# A minibinder for a Bacillota NAD(P)-binding domain, one mutation at a time

The target is an NAD(P)-binding domain-containing protein from Bacillota, possibly one domain of a longer chain: MNKVGFIGLGIMGRPMVNNLLKNKFEVYINDINEQAVKEAVKNGGIEVSISDMAQKVDVIITMLPAAQHVYSVLRGEQGVFENAHEGLILADMSSIGPVDAKKIAEEAKKYSVYTLDAPVSGGEPGAINGTLSIMVGGEQKILDEVMPIFKS

The starting design is a 64-residue minibinder: SSYYYEGAKAIVFLDENYDVISIEIVAEDENGNPLLTKEQEEELKEIIREEARIAKRESLEEAQ

Here is the predicted structure of the unmutated complex.
Amino acid sequence: MNKVGFIGLGIMGRPMVNNLLKNKFEVYINDINEQAVKEAVKNGGIEVSISDMAQKVDVIITMLPAAQHVYSVLRGEQGVFENAHEGLILADMSSIGPVDAKKIAEEAKKYSVYTLDAPVSGGEPGAINGTLSIMVGGEQKILDEVMPIFKS
Amino acid sequence: SSYYYEGAKAIVFLDENYDVISIEIVAEDENGNPLLTKEQEEELKEIIREEARIAKRESLEEAQ
Repeated sequence: MNKVGFIGLGIMGRPMVNNLLKNKFEVYINDINEQAVKEAVKNGGIEVSISDMAQKVDVIITMLPAAQHVYSVLRGEQGVFENAHEGLILADMSSIGPVDAKKIAEEAKKYSVYTLDAPVSGGEPGAINGTLSIMVGGEQKILDEVMPIFKS
Repeated sequence: SSYYYEGAKAIVFLDENYDVISIEIVAEDENGNPLLTKEQEEELKEIIREEARIAKRESLEEAQ
């Protein structure tokens, strides 16, 4: 697993993409923010449409502000689901909650796409917890395949 | 004590009942040297397990 699609180049997505590139992953990029895309390309990312990404990569990571944004990149004629190859893994790292995560997983099954729900919670200043946590739901076998990406 | 939490990443795998299946701690510098001792890593895992247990209990109480 070496080809990683990444949709969402905001505050959290940008450093994740840079780490993946540093760790020698082949990273395919999509975001509506043209400046963020240009910066990622300068760092070695490969700009593609969502439909091309869904056909070319082993795993797509979504890191988007809310459930509506995740749905907008997954659904439709130009979206991930209708353009996915069999066995594509979708790892949504957006913080969208369990109801929407379950709905996405159910929809993905129709297109032979495997899913992980992997929201990121940051550490808080002070005494509670300074640790960044990725809380992963899904199948063990799929997590094992994506684990190197989460570790990066 | 706060040093062994700072800069650490945890990958927490949950089953459908929100029970913790496994915890992987990643806390290394740029050269791959560990930032935490083995004892500190296990202590962090226990804190995360307890937080998950509390969150599960609160979720169940809200559902009632």

The site centres on a target β-strand running from T131 to G137, flanked by loops and helices. The binder's first strand pairs with it, with A8, A10, V12 and L14 making backbone hydrogen bonds to target L132, I134 and V136. Side chains from the binder's two strands also reach the target's C-terminal end, between L143 and S152.

Nothing here was measured: all structures and binding effects are computational predictions. Each variant carries one mutation and is compared with the template, the best design so far.

## 1. E24K

Owing to E24K, the complex is predicted to weaken. E24, on the binder's second strand, rests against target K151 and forms a salt bridge with it. With lysine there, no reliable bound structure emerges. The likely cause is the charge reversal, which turns an attraction into a repulsion. The starting design remains the template.

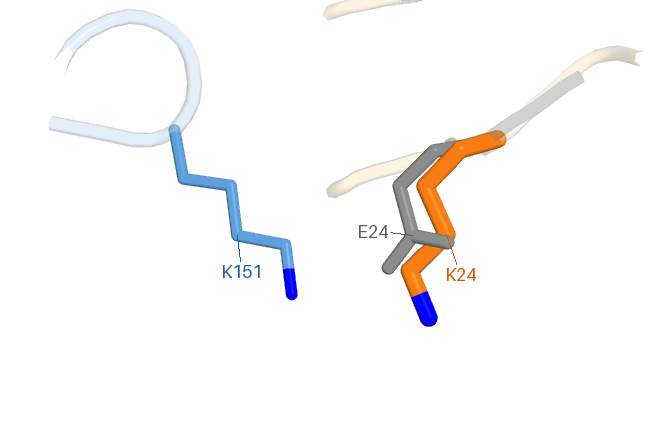
E24K beside target K151, with the old side chain gray, the new one orange and target residues blue. Dashes in these pictures mark polar contacts in a single prediction; the text counts only contacts that most of the models share.

## 2. L44I

Honestly, the L44I mutant looks like a step backward in the predictions. L44, in the binder's helix, only grazes target T131, yet isoleucine leaves the binding mode uncertain. So light a contact cannot explain this. Isoleucine branches at the β-carbon, which may suit the helix or the binder's own packing less well.

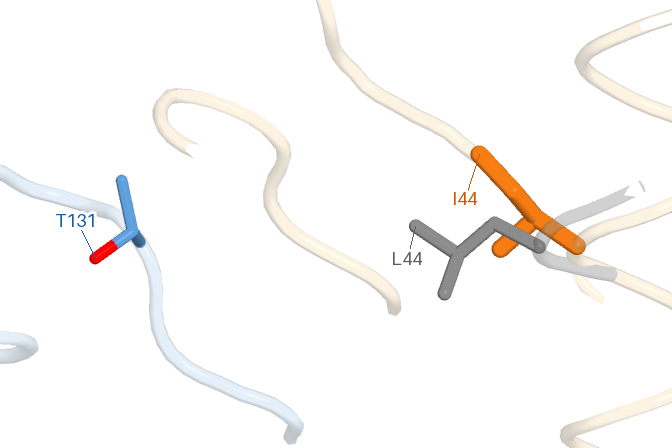
L44I and target T131.

## 3. L44V

Given L44V, the variant is expected to fall short of the template in binding the target. The faint contact with target T131 again gives way to an unresolved complex. Valine is smaller than isoleucine but also β-branched, which fits the idea that leucine's shape supports the binder's fold. L44 stays.

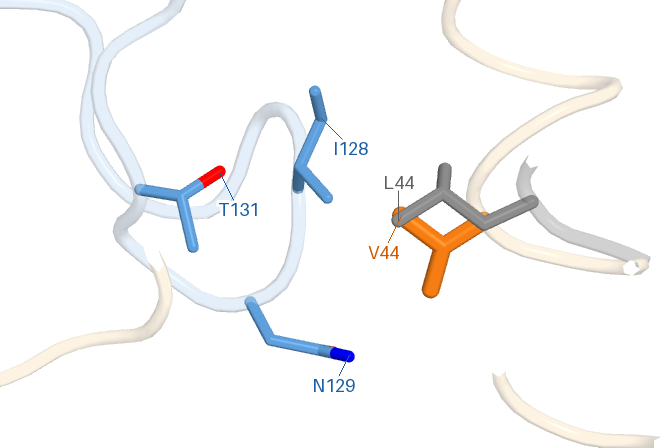
L44V with target I128, N129 and T131.

## 4. Y5G

With Y5G, the modelled complex strengthens. Y5, in the binder's N-terminal loop, only brushes target G130 and T131. Glycine keeps those light contacts and comes near N129 too. The contacts change too little to explain the gain, though losing the ring and freeing the backbone may help the loop settle against the target. This variant becomes the template.

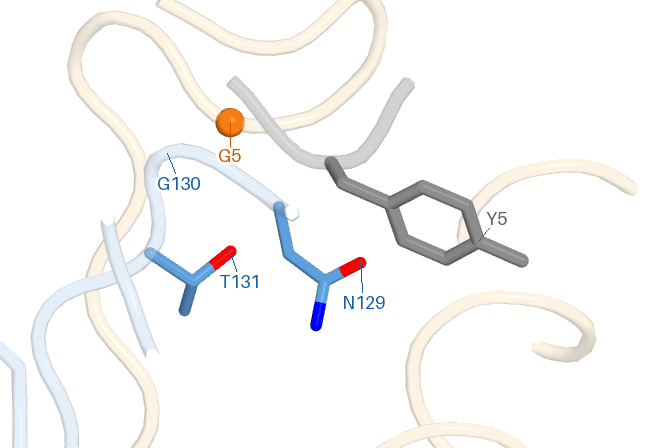
Y5G with target N129, G130 and T131.

## 5. S59R

The S59R mutant looks like an improvement in predicted binding. S59, late in the binder's helix, has no lasting contact with the target. The longer arginine reaches lightly to target P98, D117, P119 and M135, while binder E62 now packs against P98. The gain may come from seating this end of the helix, since no salt bridge to D117 appears. R59 joins G5 in the template.

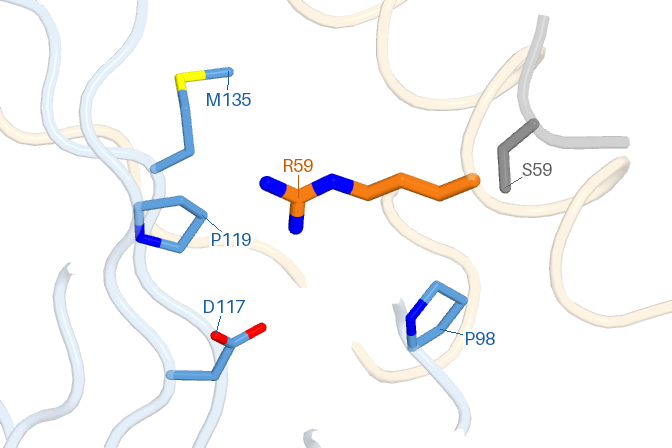
S59R with target P98, D117, P119 and M135, the old binder laid onto the new pose.

## 6. A55Y

Given A55Y, the variant is expected to bind the target better than the template does. A55, one helical turn before R59, makes no steady contact. Tyrosine lies against target P119 and M135, both good nonpolar partners for an aromatic ring. Binder E51 also gains a hydrogen bond to target S133 and packing against M135. The ring probably fills a gap between helix and target, and Y55 is carried forward.

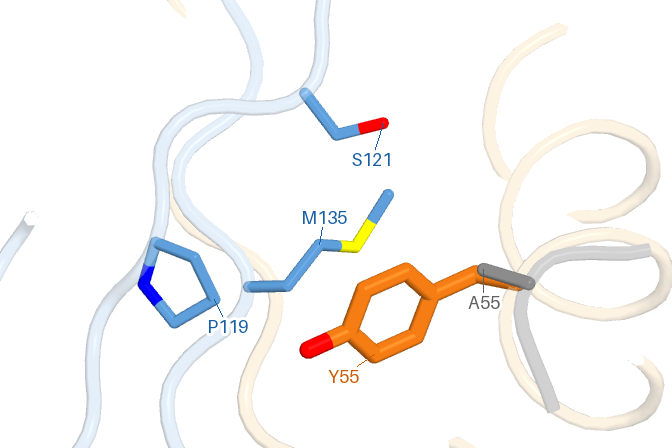
A55Y with target P119, S121 and M135.

## 7. E51Y

Owing to E51Y, the predicted complex weakens. E51, in the helix, hydrogen-bonds to target S121 and S133 and packs against M135. Tyrosine keeps the S121 bond and lies against S121, E124 and M135, but gives up the S133 bond. Binder Y55 also loses its packing on target P119. A carboxylate seems better suited to these serine hydroxyls, and a second ring may crowd Y55. The template keeps E51.

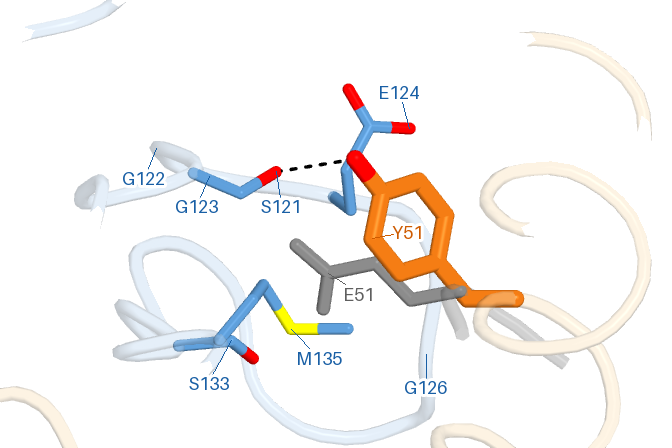
E51Y with target S121, E124, S133 and M135.

## 8. I47R

Honestly, the I47R mutant looks like a wash in the predictions. I47, in the helix, packs against target P125, whereas arginine finds no steady partner. The contact disappears at no clear cost, suggesting that it contributes little. The template is unchanged.

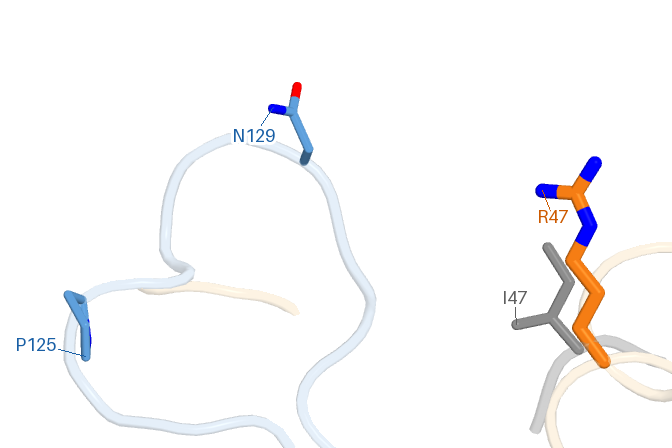
I47R with target P125 and N129.

## 9. V12F

Given V12F, the variant is expected to bind less well than the template. V12, in the pairing strand, makes backbone hydrogen bonds to target I134 and V136 and packs against M135. Phenylalanine keeps all of this and adds S133. However, binder A10, E51 and A63 lose their packing on target S133, M135 and P98, respectively. The ring probably takes up room that its neighbours need, so V12 stays.

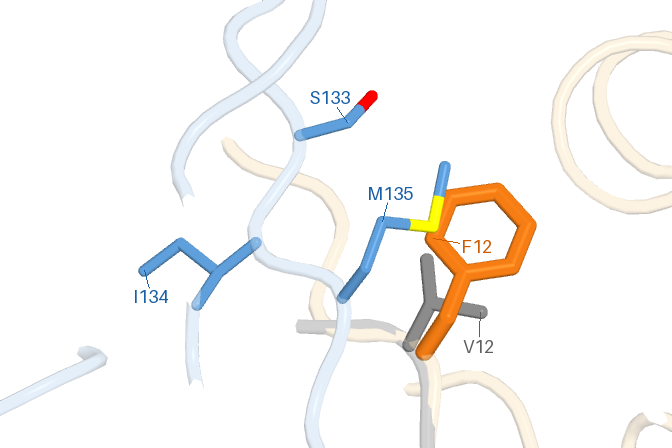
V12F with target S133, I134 and M135.

## 10. I11F

With I11F, the complex is predicted to weaken sharply. I11 points from the pairing strand into target M147, F150 and the aliphatic stem of K151. With phenylalanine, the binder cannot be placed with confidence. The ring is suitably hydrophobic, but its broad, rigid shape probably does not fit this patch. I11 is retained.

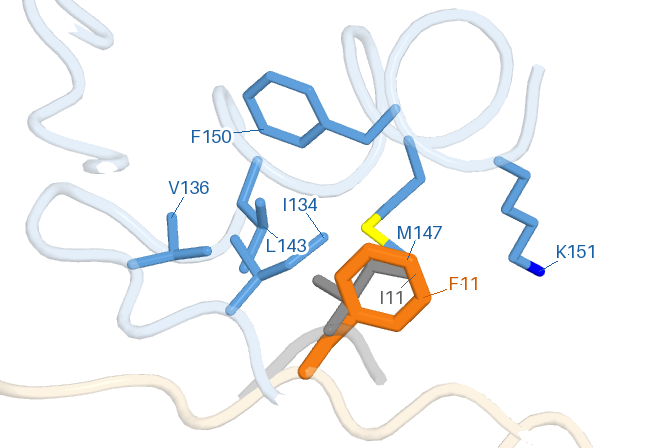
I11F with target M147, F150 and K151 among the surrounding residues.

## 11. F13A

The F13A mutant looks about level with the template in predicted binding. F13, on the same strand face as I11, packs against target V136, G138, Q140 and L143. Alanine only skims V136, Q140 and L143, while binder R59 gains a hydrogen bond to the backbone of target I96. Either that bond compensates or the ring matters less than its contacts suggest. With no gain, F13 stays.

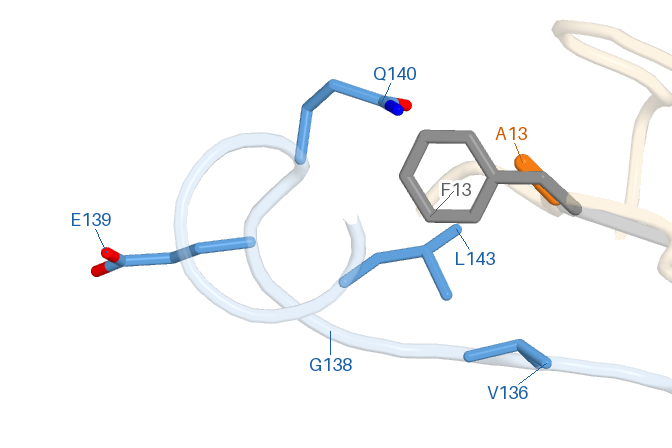
F13A with target V136, G138, Q140 and L143.

## 12. K9I

Given K9I, the variant is expected to fall far short of the template in binding the target. K9, early in the pairing strand, hydrogen-bonds to the backbone of target F150 and S152. Isoleucine has no side-chain donor and merely brushes L132, I134, F150, K151 and S152. Binder A63 also loses its packing on target P98. Lysine's long reach and charged amine appear to suit the backbone oxygens at the end of this target helix, and K9 is kept.

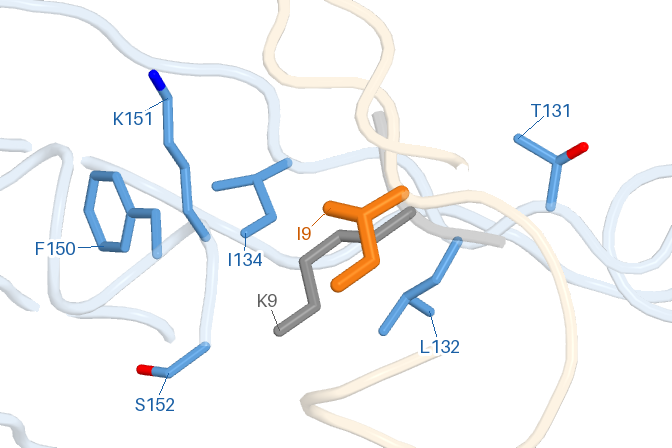
K9I with target L132, I134, F150, K151 and S152.

## 13. Y4T

With Y4T, the modelled complex holds about as well as before. Y4, in the N-terminal loop, packs against target N129, while the smaller threonine only grazes G130. Elsewhere, binder R59 gains the bond to the target's I96 backbone and A63 loses its packing on P98. The ring seems dispensable, but the template does not change.

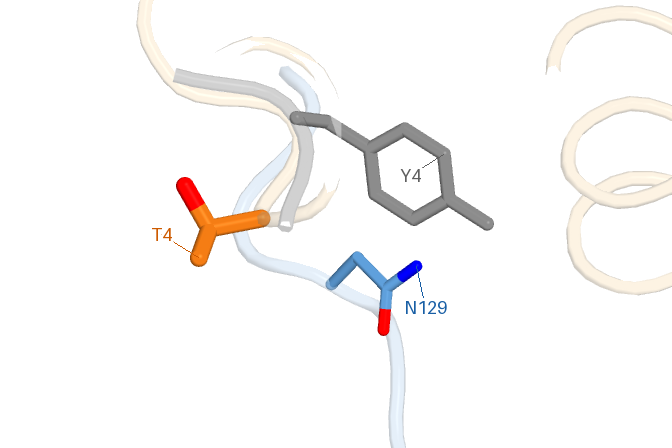
Y4T and target N129.

## 14. E6N

Honestly, the E6N mutant looks like a wash in predicted binding. Neither glutamate nor asparagine at this loop position keeps a steady contact with the target, so the charge probably has little role at the interface. Binder A63 again leaves target P98, with no evident penalty. E6 stays.

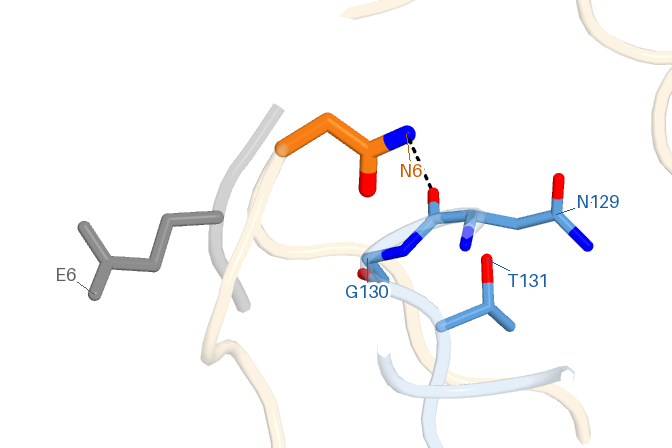
E6N near target N129, G130 and T131.

## 15. I47A

Given I47A, the variant is expected to match the template in binding the target. Alanine gives up the packing on target P125 and just touches N129. Binder R59 gains the I96 backbone bond, while Y55 loses its packing on target P119. Since a long charged residue and a small nonpolar one both leave the outcome level, position 47 appears tolerant. The template keeps I47.

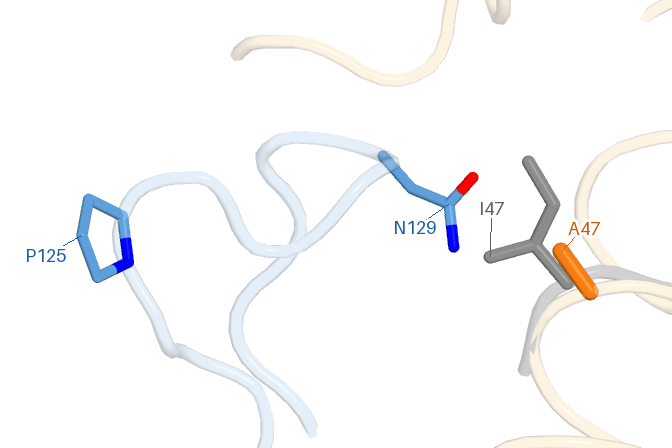
I47A with target P125 and N129.

## 16. I11L

Owing to I11L, the predicted complex weakens greatly. Leucine has the same atoms as isoleucine, yet the packing against target M147, F150 and K151 gives way to an uncertain binding mode, as it does with phenylalanine. Hydrophobicity alone is apparently not enough. Both replacements lack isoleucine's β-branch, which favors strand geometry and may set the fit to this patch. I11 stays.

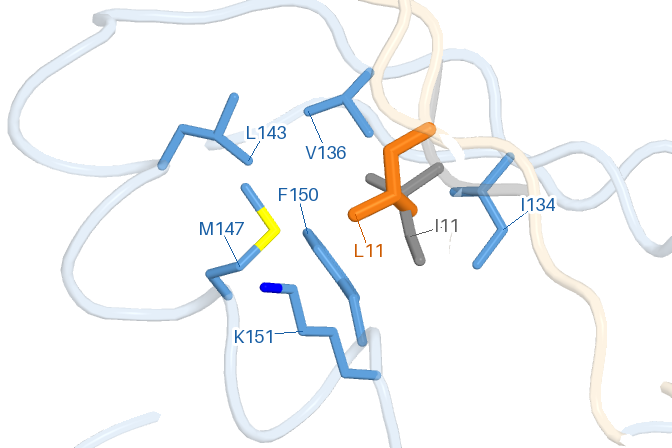
I11L with target M147, F150 and K151 among the surrounding residues.

## 17. V12Y

The V12Y mutant looks like a large step backward in the predictions. Valine pairs with target I134 and V136 and rests on M135, but tyrosine yields no dependable bound structure. It brings the bulk of phenylalanine plus a hydroxyl, which may be hard to accommodate in a crowded space. V12 remains.

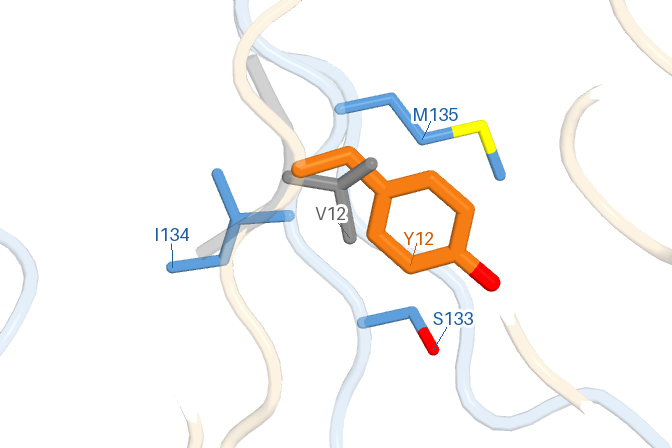
V12Y with target S133, I134 and M135.

## 18. V12I

Given V12I, the variant is expected to bind about as well as the template. Isoleucine preserves the backbone bonds and the packing on target M135, and adds S133. Binder R59 gains the I96 backbone bond, while A10, I11 and Y55 lose packing on target S133, K151 and P119, respectively. The position seems to accept a slightly larger β-branched residue more readily than a ring. The template keeps valine.

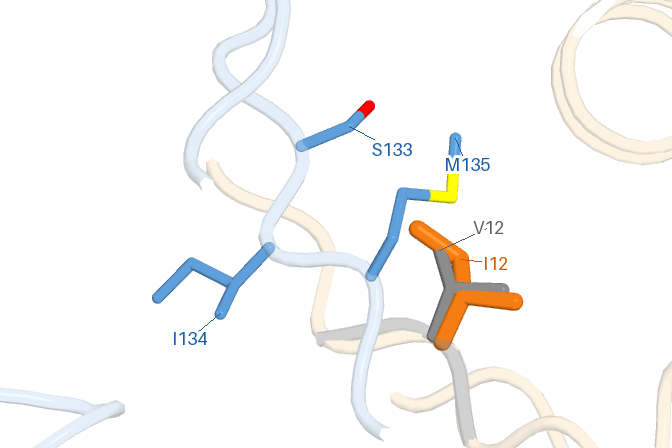
V12I with target S133, I134 and M135.

## 19. R59S

With R59S, the modelled complex stays about as strong as before. In the current template R59 packs against target P98, which serine only brushes. This reverses the mutation that helps in variant 5, yet costs nothing clear. Y55 has been added in between and may now seat the helix well enough by itself, a reminder that a mutation's value can depend on its background. R59 is retained.

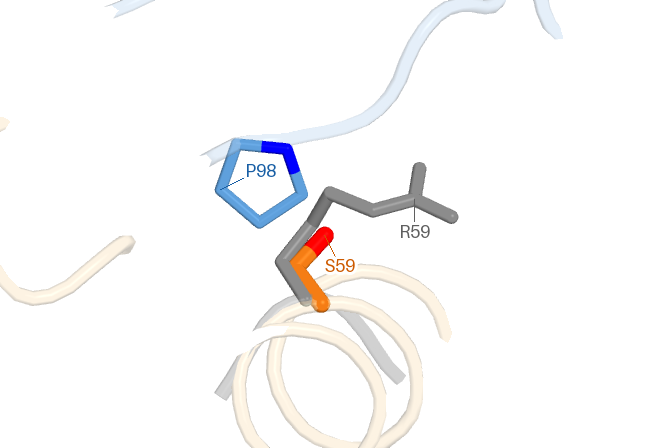
R59S and target P98.

## The best design

The best design is variant 6, which carries Y5G, S59R and A55Y. Its interface is confidently modelled, and it is predicted to bind far better than the starting design.

Its sequence is: SSYYGEGAKAIVFLDENYDVISIEIVAEDENGNPLLTKEQEEELKEIIREEARIYKRERLEEAQ

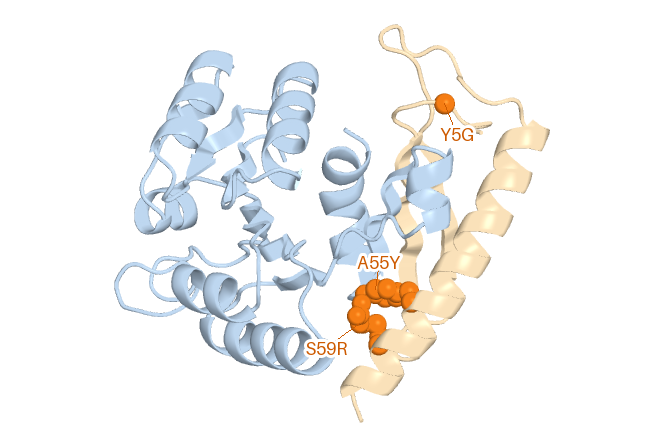
The whole final complex, with the target pale blue, the binder pale orange and the side chains that differ from the start as orange spheres.

## What this target wants from a binder

The predictions favor a binder strand paired with target L132, I134 and V136, with closely fitted side chains. Position 11 prefers isoleucine against target M147, F150 and K151, and position 12 prefers valine or isoleucine against M135. At the target's C-terminal end, they favor K9 donating hydrogen bonds to the F150 and S152 backbone, and an acidic E24 facing K151.

Along the helix, the predictions favor glutamate at 51 for target S121 and S133, and tyrosine at 55 over P119 and M135. Leucine at 44 and glycine at 5 are also preferred, though their contacts do not show why. Positions 4, 6, 13 and 47 tolerate the replacements tried, as does 59 once Y55 is present.

The changes predicted to do most harm are leucine or phenylalanine at 11, tyrosine at 12 and isoleucine in place of K9. The predictions also argue against phenylalanine at 12, lysine opposite target K151, tyrosine at 51 and β-branched residues at 44.